# Nanobody mutants against a RelE/ParE family toxin

The target is a bacterial type II toxin-antitoxin system RelE/ParE family toxin.

Target sequence: MTIALSPQARQDLRQLYQQIAQDDPEAADRVLARTVEVIGMLASGGVEGREVHLADGRQVRTWPVPPYRIYYRKTAEVFQVVRVYHQARRSIER

Starting nanobody, numbered sequentially: EVQLVESGGGLVQAGGSLRLSCVASGITISNRILAWYRQPPGNERDWVATIYYSFTIEADSVKGRFTVSRDNAKNTLYLQMNSLEPEDTATYYCWDHPKKIWGQGTLVTVSS

Predicted complex (target, then binder):
Amino acid sequence: MTIALSPQARQDLRQLYQQIAQDDPEAADRVLARTVEVIGMLASGGVEGREVHLADGRQVRTWPVPPYRIYYRKTAEVFQVVRVYHQARRSIER
Amino acid sequence: EVQLVESGGGLVQAGGSLRLSCVASGITISNRILAWYRQPPGNERDWVATIYYSFTIEADSVKGRFTVSRDNAKNTLYLQMNSLEPEDTATYYCWDHPKKIWGQGTLVTVSS
């Protein structure tokens, strides 16, 4: 199983780090590492997030890493992170 | 005892390349979240890149220029730095997230 990040998910992770690090670099390190840990857990296949539809019509699964949520798709060969999105922002789910 | 030892720093001209190494002992790196950070002179430490299994991500400031990788057989983490700029001047540290351990650092100086 290969873990892939969409271009937007890559930018989401960079922004997650930058936004937190402005005030608390140690917290930024912890949140980034926790998010990466959860991505790995989901890719391993032991648990599955709930299915949702994004506002753009894509069907994905989601899992919380407060204050963020991971949105992802999974095939037999690829686990793709679609978004890593802050829960306080306007929802991207239908 | 867990130790991380960085090496490969030095003086390089702008546009040049360097490869940093971080040799780990006391842990096996293959399934750990590992990262590179850097501290520019007189400034706070910045995140550079993270690796977990085959998953890698680099900060905006270095994407497309720096690549993080590892050799599990050598228990070593690498940072390939290309197209170096004077703003890349910093002490570079590797970091093991599970143990919360920093290395000693290796200095990279990029001259114009």
């Amino acid at each position: 199983m290969t873990i892939a990040l969409s271009p937007q998910a890559r930018q989401d992770l960079r922004q997650l780090y930058q936004q937190i690090a402005q005030d608390d670099p140690e917290a930024a390190d912890r949140v980034l590492a926790r998010t990466v840990e959860v991505i790995g857990m989901l890719a391993s296949g032991g648990v599955e997030g709930r299915e949702v539809h994004l506002a753009d019509g894509r069907q994905v699964r989601t899992w919380p890493v407060p204050p963020y949520r991971i949105y992802y798709r999974k095939t037999a060969e690829v686990f793709q992170v679609v978004r890593v999105y802050h829960q306080a922002r306007r929802s991207i789910e239908r | 005892e867990v130790q991380l030892v960085e090496s490969g720093g030095g003086l390089v001209q702008a546009g040049g390349s360097l490869r940093l190494s971080c040799v780990a002992s006391g842990i096996t790196i293959s399934n750990r979240i590992l990262a590179w950070y850097r501290q520019p002179p007189g400034n706070e430490r910045d995140w550079v890149a993270t690796i977990y299994y085959s998953f890698t991500i680099e900060a905006d400031s270095v994407k497309g220029r720096f690549t993080v990788s590892r050799d599990n057989a050598k228990n070593t983490l690498y940072l390939q730095m290309n197209s170096l700029e004077p703003e890349d001047t910093a002490t570079y540290y590797c970091w093991d997230h599970p143990k919360k351990i920093w290395g000693q650092g290796t200095l990279v100086t990029v001259s114009s």

All structures and binding outcomes here are computed predictions, not measurements.

## Mutant 1

Two changes are made in CDR2: phenylalanine 55 to lysine and threonine 56 to glycine. Phe55 rests against target Leu5, Leu13 and Val36, while the Thr56 backbone hydrogen-bonds to target Arg10. The pair is predicted to be severely damaging. No reliable binding mode emerges, perhaps because lysine brings charge into a hydrophobic patch and glycine loosens the loop.

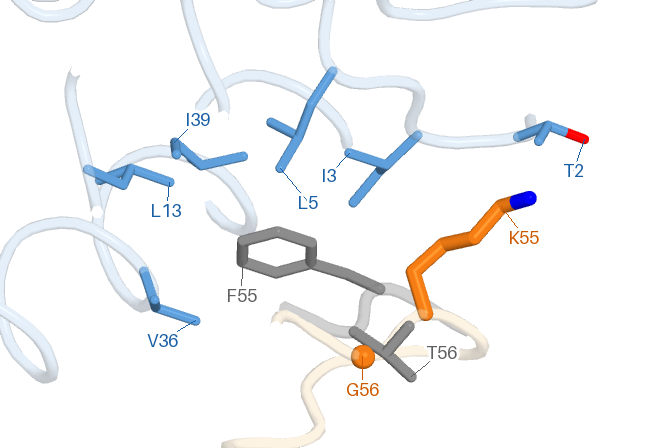
Lys55 and Gly56 overlaid on the parent pose near target Leu5, Leu13 and Val36, with old side chains gray, new ones orange and target residues blue. Only one of the repeated predictions is pictured each time, with dashes for its possible hydrogen bonds; a bond that most other predictions lack is treated as absent in the text.

## Mutant 2

Serine 54 to aspartate, at a residue grazing target Ile3, accompanies phenylalanine 55 to tyrosine, on the hydrophobic patch. The prediction is strongly damaging. The nanobody shifts, Asp54 finds no lasting partner and Tyr55 lacks the contact with target Leu13. Added polarity may suit this surface poorly.

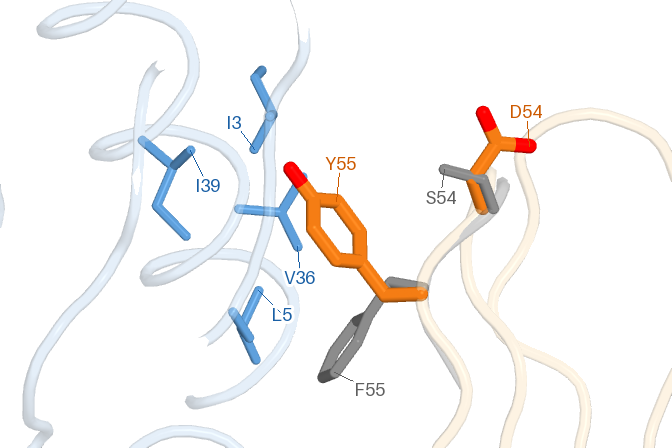
Asp54 and Tyr55 with target Ile3, Leu5 and Val36.

## Mutant 3

This mutant combines isoleucine 33 to valine in CDR1 with tyrosine 52 to phenylalanine in CDR2. Both original residues touch target Val36, and Ile33 also reaches Glu37. Together the changes are predicted to be damaging. Val33 loses Glu37, and Phe52 adds target Leu5, Leu13 and Leu32 in a shifted pose that apparently fits less well.

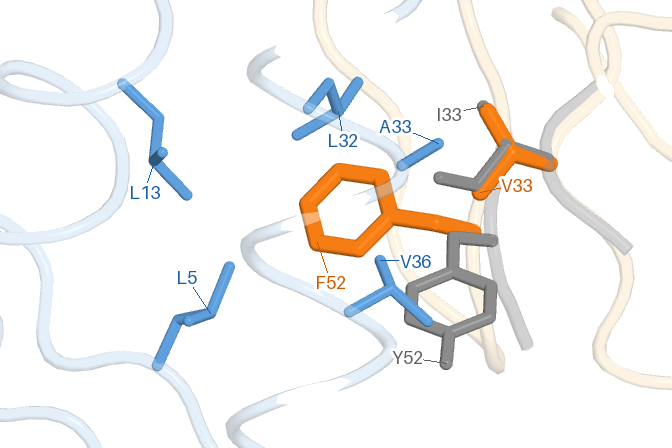
Val33 and Phe52 with target Leu5, Leu32 and Val36.

## Mutant 4

Tyrosine 52 to asparagine replaces the ring on target Val36, and isoleucine 57 to threonine replaces a CDR2 side chain lying against target Arg10 and Arg14. This combination is predicted to be highly damaging. The model cannot place the nanobody with confidence, plausibly because both replacements offer less nonpolar surface.

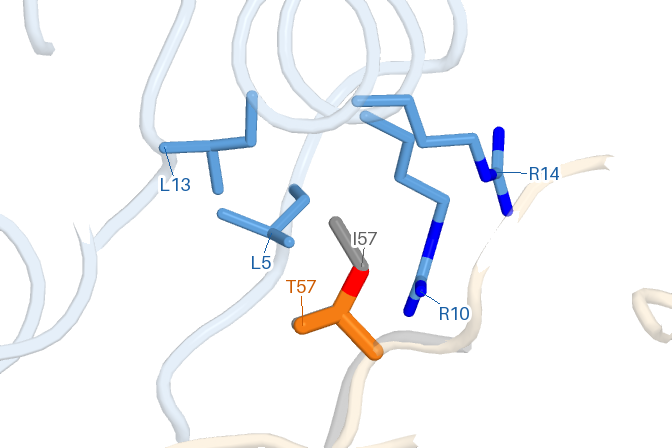
Thr57 with target Leu5, Arg10, Leu13 and Arg14.

## Mutant 5

Tyrosine 53 to leucine alters a CDR2 residue with no persistent contact, and histidine 97 to tyrosine alters a CDR3 residue touching target Ala33. The pair is predicted to be advantageous and enters the parent sequence. Leu53 meets target Ile3, whose backbone now hydrogen-bonds to binder Ser54. Tyr97 keeps Ala33, and binder Phe55 gains target Ile39. CDR2 seems better seated on the target strand, though neither change is isolated.

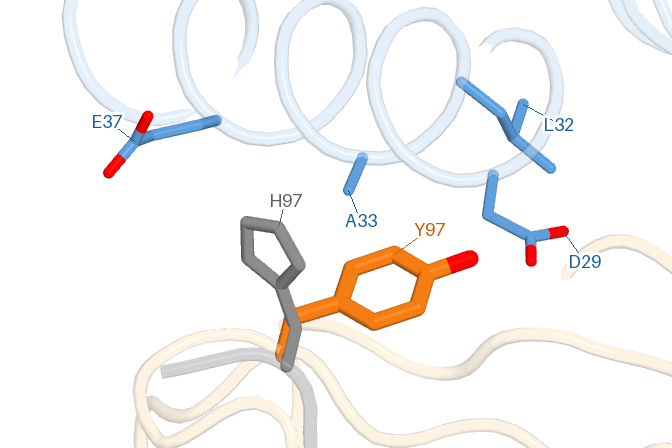
Tyr97 with target Ala33 and Glu37.

## Mutant 6

The changes are isoleucine 33 to leucine and tyrosine 97 to valine. Both parent residues contact target Ala33, with Ile33 also covering Val36 and Glu37. A damaging effect is predicted. In a different pose, Leu33 trades Glu37 for target Leu32 and Val97 lies against target Asp29. Valine may be too short to replace the ring.

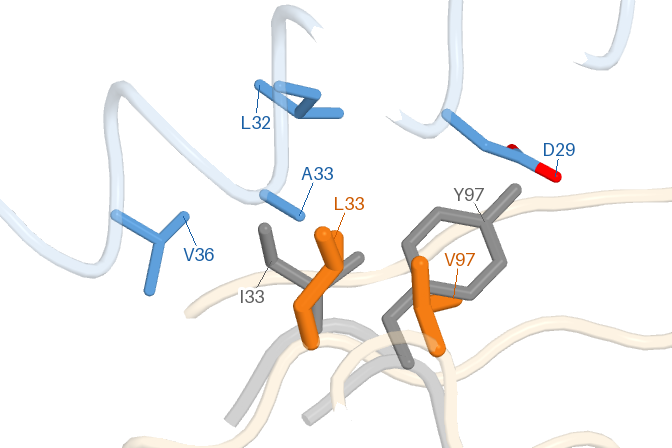
Leu33 and Val97 with target Asp29, Leu32 and Ala33.

## Mutant 7

Tyrosine 52 to valine alone replaces the ring against target Val36. It is predicted to be severely damaging. No credible complex forms, suggesting that a small hydrophobic group is insufficient here.

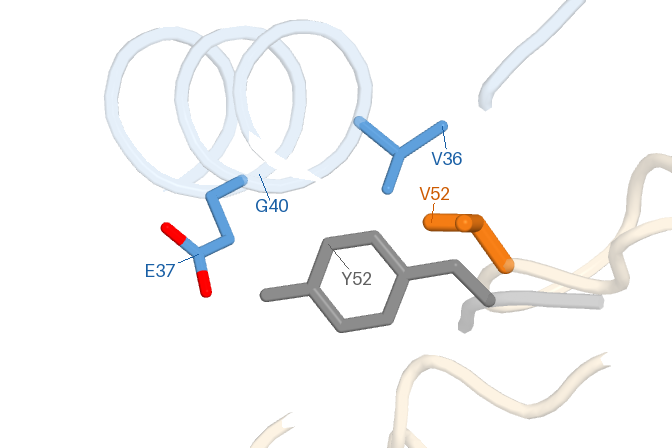
Val52 with target Val36, Glu37 and Gly40.

## Mutant 8

Threonine 50 to tyrosine enlarges a CDR2 residue that only brushes target Leu32, while threonine 56 to glutamate alters the residue bonded to target Arg10. The mutant is predicted to be damaging. Glu56 keeps the backbone bond, and Tyr50 contacts target Leu32 and Ala33 and hydrogen-bonds to the Asp29 backbone. Binder Trp95 loses Asp29, so crowding is possible, but the contacts offer no clear explanation.

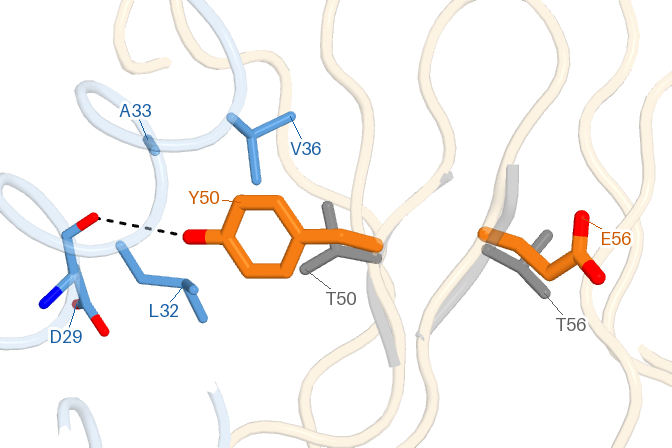
Tyr50 and Glu56, with target Asp29, Leu32 and Ala33.

## Mutant 9

Serine 54 to proline is paired with phenylalanine 55 to methionine. Ser54 bonds to the target Ile3 backbone, and Phe55 covers target Ile3, Leu5, Val36 and Ile39. These changes are predicted to be damaging. Pro54 cannot donate a hydrogen bond, and Met55 retains only Ile3 and Ile39. Binder Tyr37 and Thr56 also lose their bonds to target Asp29 and Arg10, suggesting a wider disturbance.

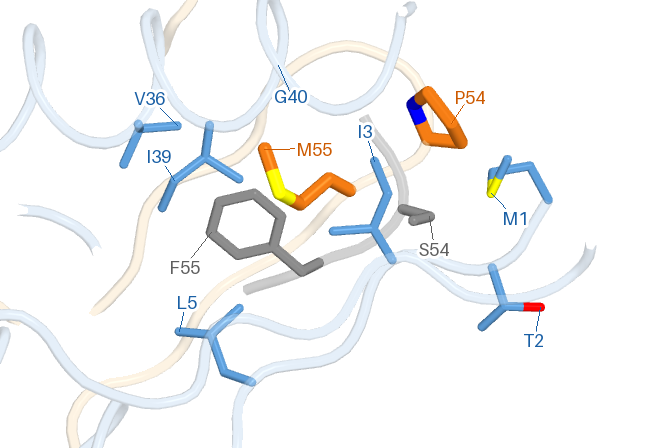
Pro54 and Met55 with target Ile3, Leu5 and Ile39.

## Mutant 10

Tyrosine 52 to glycine removes the side chain resting on target Val36. The predicted effect is very damaging. The nanobody has no dependable placement, consistent with a need for the ring's packing.

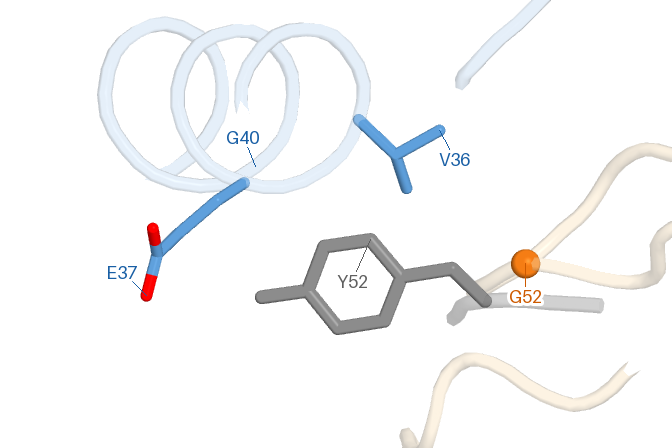
Gly52 with target Val36, Glu37 and Gly40.

## Mutant 11

Leucine 53 to asparagine and tyrosine 97 to histidine alter the residues touching target Ile3 and Ala33, respectively. The combination is predicted to be damaging. His97 keeps Ala33 and hydrogen-bonds to target Glu37, but Asn53 makes no stable contact and binder Ser54 loses its bond to Ile3. Weaker attachment to the strand is a plausible cause.

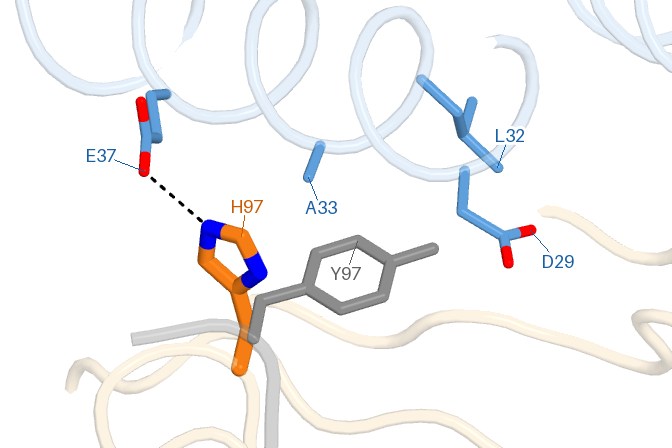
His97 with target Ala33 and Glu37.

## Mutant 12

Isoleucine 33 to leucine returns, now with phenylalanine 55 to leucine. Ile33 touches target Ala33, Val36 and Glu37, and Phe55 occupies the hydrophobic patch. Predicted to be advantageous, both changes join the parent sequence. Leu55 preserves all four of the ring's partners, Leu33 gives up Val36, and binder Tyr52 gains target Gly40. The smaller residue at 55 may let CDR2 settle closer, although the changes cannot be credited separately.

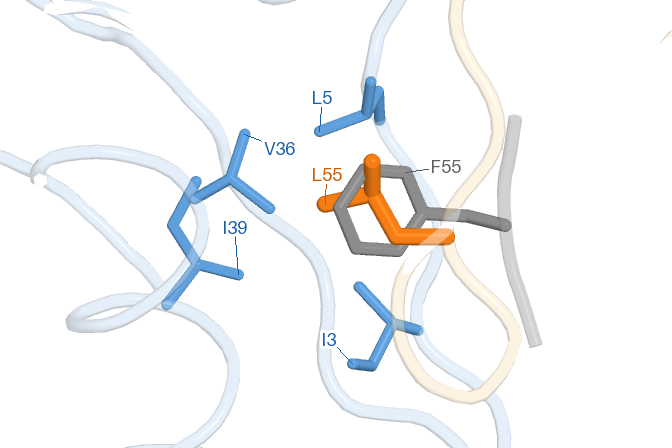
Leu55 with target Ile3, Leu5, Val36 and Ile39.

## Mutant 13

Lysine 99 to arginine alters a CDR3 residue with no sustained target contact. It is predicted to be tolerated, with essentially no effect, and is not retained. Arg99 keeps the charge and likewise stays off the interface.

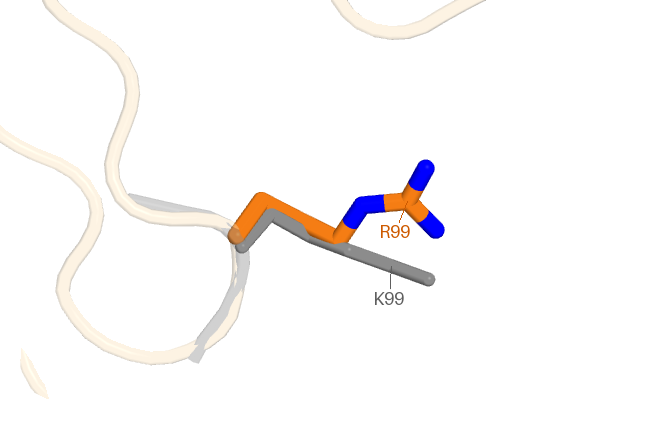
Arg99, with no target residue near enough to draw.

## Mutant 14

Tyrosine 52 to arginine is combined with alanine 59 to threonine in CDR2. Tyr52 now touches target Val36, Glu37 and Gly40, whereas Ala59 skims target Arg14. The outcome is predicted to be strongly damaging. Arg52 keeps only Val36, Thr59 remains peripheral, and binder Leu53 loses target Ile3 and Gly40. A long, flexible side chain at 52 may support the loop poorly.

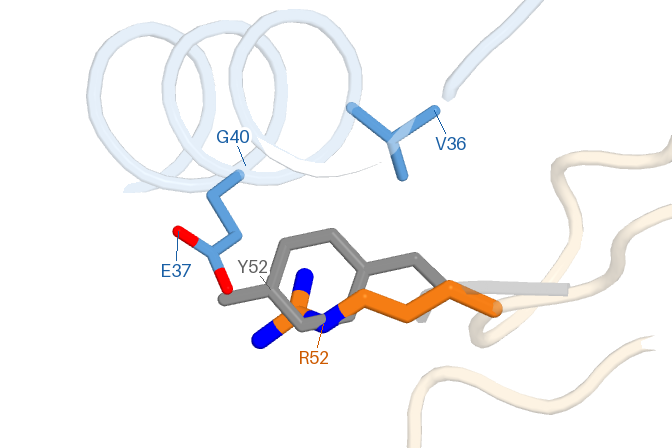
Arg52 with target Val36, Glu37 and Gly40.

## Mutant 15

Tyrosine 52 to phenylalanine, now alone, removes the hydroxyl from the residue beside target Val36, Glu37 and Gly40. This is predicted to be severely damaging. The nanobody binds differently in the model, with Phe52 against target Leu5, Val36 and Ile39. A wholly nonpolar ring may be drawn into the hydrophobic patch at the expense of the original arrangement.

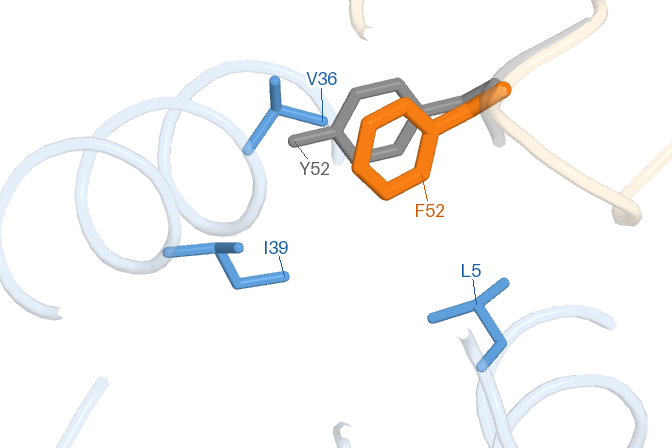
Phe52 with target Leu5, Val36 and Ile39.

## Mutant 16

Leucine 53 to phenylalanine accompanies isoleucine 57 to valine. Leu53 touches target Ile3 and Gly40, and Ile57 touches target Leu5, Arg10 and Leu13. A highly damaging result is predicted. The pose slides, leaving Phe53 on target Val36 and Val57 on Arg14, and framework Tyr37 loses target Asp29. Both sites may be sensitive to side-chain size.

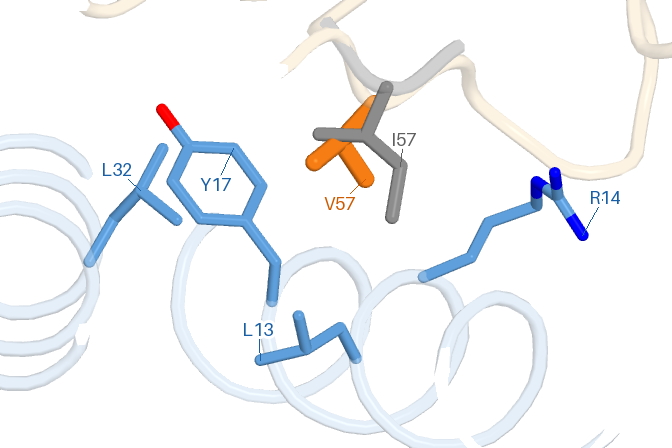
Val57 with target Leu13, Arg14 and Tyr17.

## Mutant 17

Tyrosine 52 to histidine places a smaller ring at the site beside target Val36, Glu37 and Gly40. The change is predicted to be advantageous and is carried into the parent sequence. His52 touches only Val36, which binder Leu33 regains and Leu55 loses. In CDR3, Trp95 gains target Ala33 and Tyr97 hydrogen-bonds to Glu37. A compact ring that remains polar probably lets its neighbors approach the helix more closely.

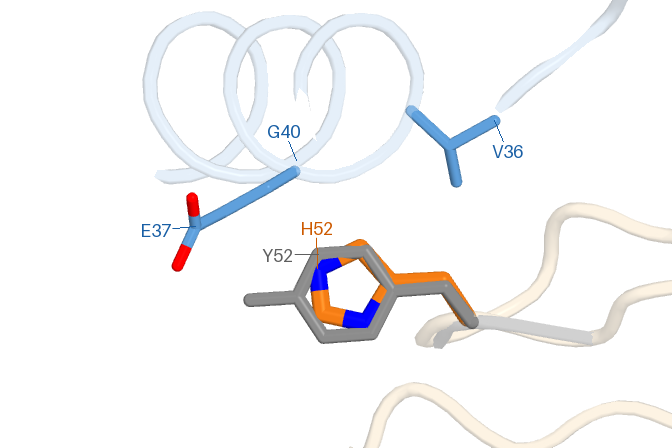
His52 with target Val36, Glu37 and Gly40.

## Mutant 18

Histidine 52 to threonine replaces the ring on target Val36, and alanine 59 to glutamine lengthens a residue at the fringe of target Arg14. The pair is predicted to be very damaging. In an altered pose, Thr52 touches target Leu32 and Val36, while Gln59 has no regular partner. Polarity without a ring appears insufficient at 52.

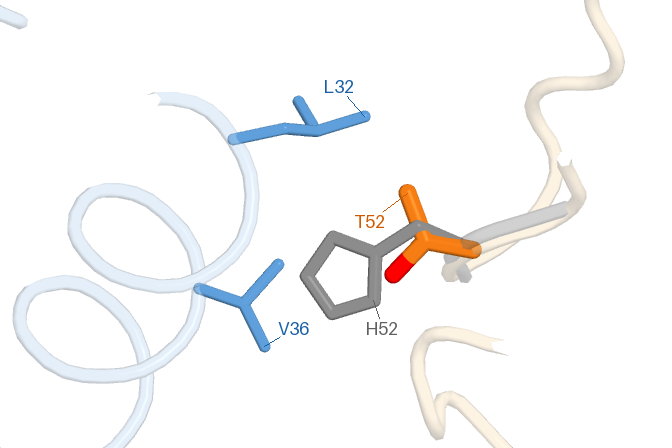
Thr52 with target Leu32 and Val36.

## Mutant 19

Histidine 52 to glycine, at the Val36 contact, comes with glutamate 58 to leucine, at a CDR2 residue whose backbone bonds to target Arg14. This mutant is predicted to be severely damaging. No convincing complex is obtained. Glycine alone had that effect in mutant 10, so the contribution of Leu58 is unclear.

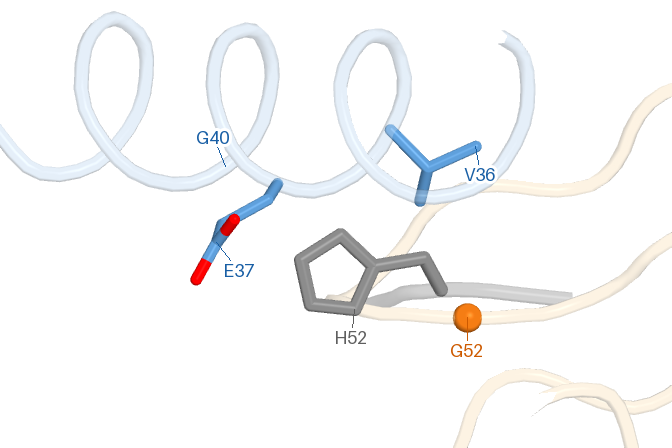
Gly52 with target Val36, Glu37 and Gly40.

## Final design and target preferences

Mutant 17 is the best design overall, with a confidently modelled interface and far better predicted binding than the start. It carries Leu33, His52, Leu53, Leu55 and Tyr97.

Final sequence: EVQLVESGGGLVQAGGSLRLSCVASGITISNRLLAWYRQPPGNERDWVATIHLSLTIEADSVKGRFTVSRDNAKNTLYLQMNSLEPEDTATYYCWDYPKKIWGQGTLVTVSS

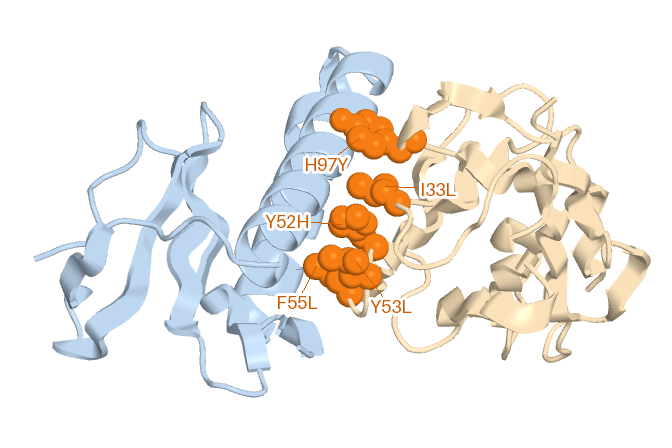
The final complex, with the target pale blue, the binder pale orange and side chains differing from the start as orange spheres.

The predictions favor a CDR2 that presents medium-sized hydrophobic side chains: Leu53 against target Ile3 and Gly40, Leu55 against Ile3, Leu5 and Ile39, and Ile57 against Leu5, Arg10 and Leu13. Ser54 hydrogen-bonds to the target Ile3 backbone, and the backbones of binder Thr56 and Glu58 bond to target Arg10 and Arg14. Position 52, against target Val36, favors a ring with a polar group, histidine ahead of tyrosine.

Around target Ala33 and Glu37, the favored arrangement has an aliphatic residue at binder position 33 and aromatic residues at 95 and 97. Framework Tyr37 bonds to target Asp29, and framework Trp47 covers target Arg14, Tyr17 and Leu32; neither was varied.

The predictions argue most clearly against glycine, valine or phenylalanine at 52. From paired changes only, they also disfavor other non-ring residues there, polar or charged replacements at 53, 55 and 57, a large ring at 50 or 53, and aspartate or proline at 54.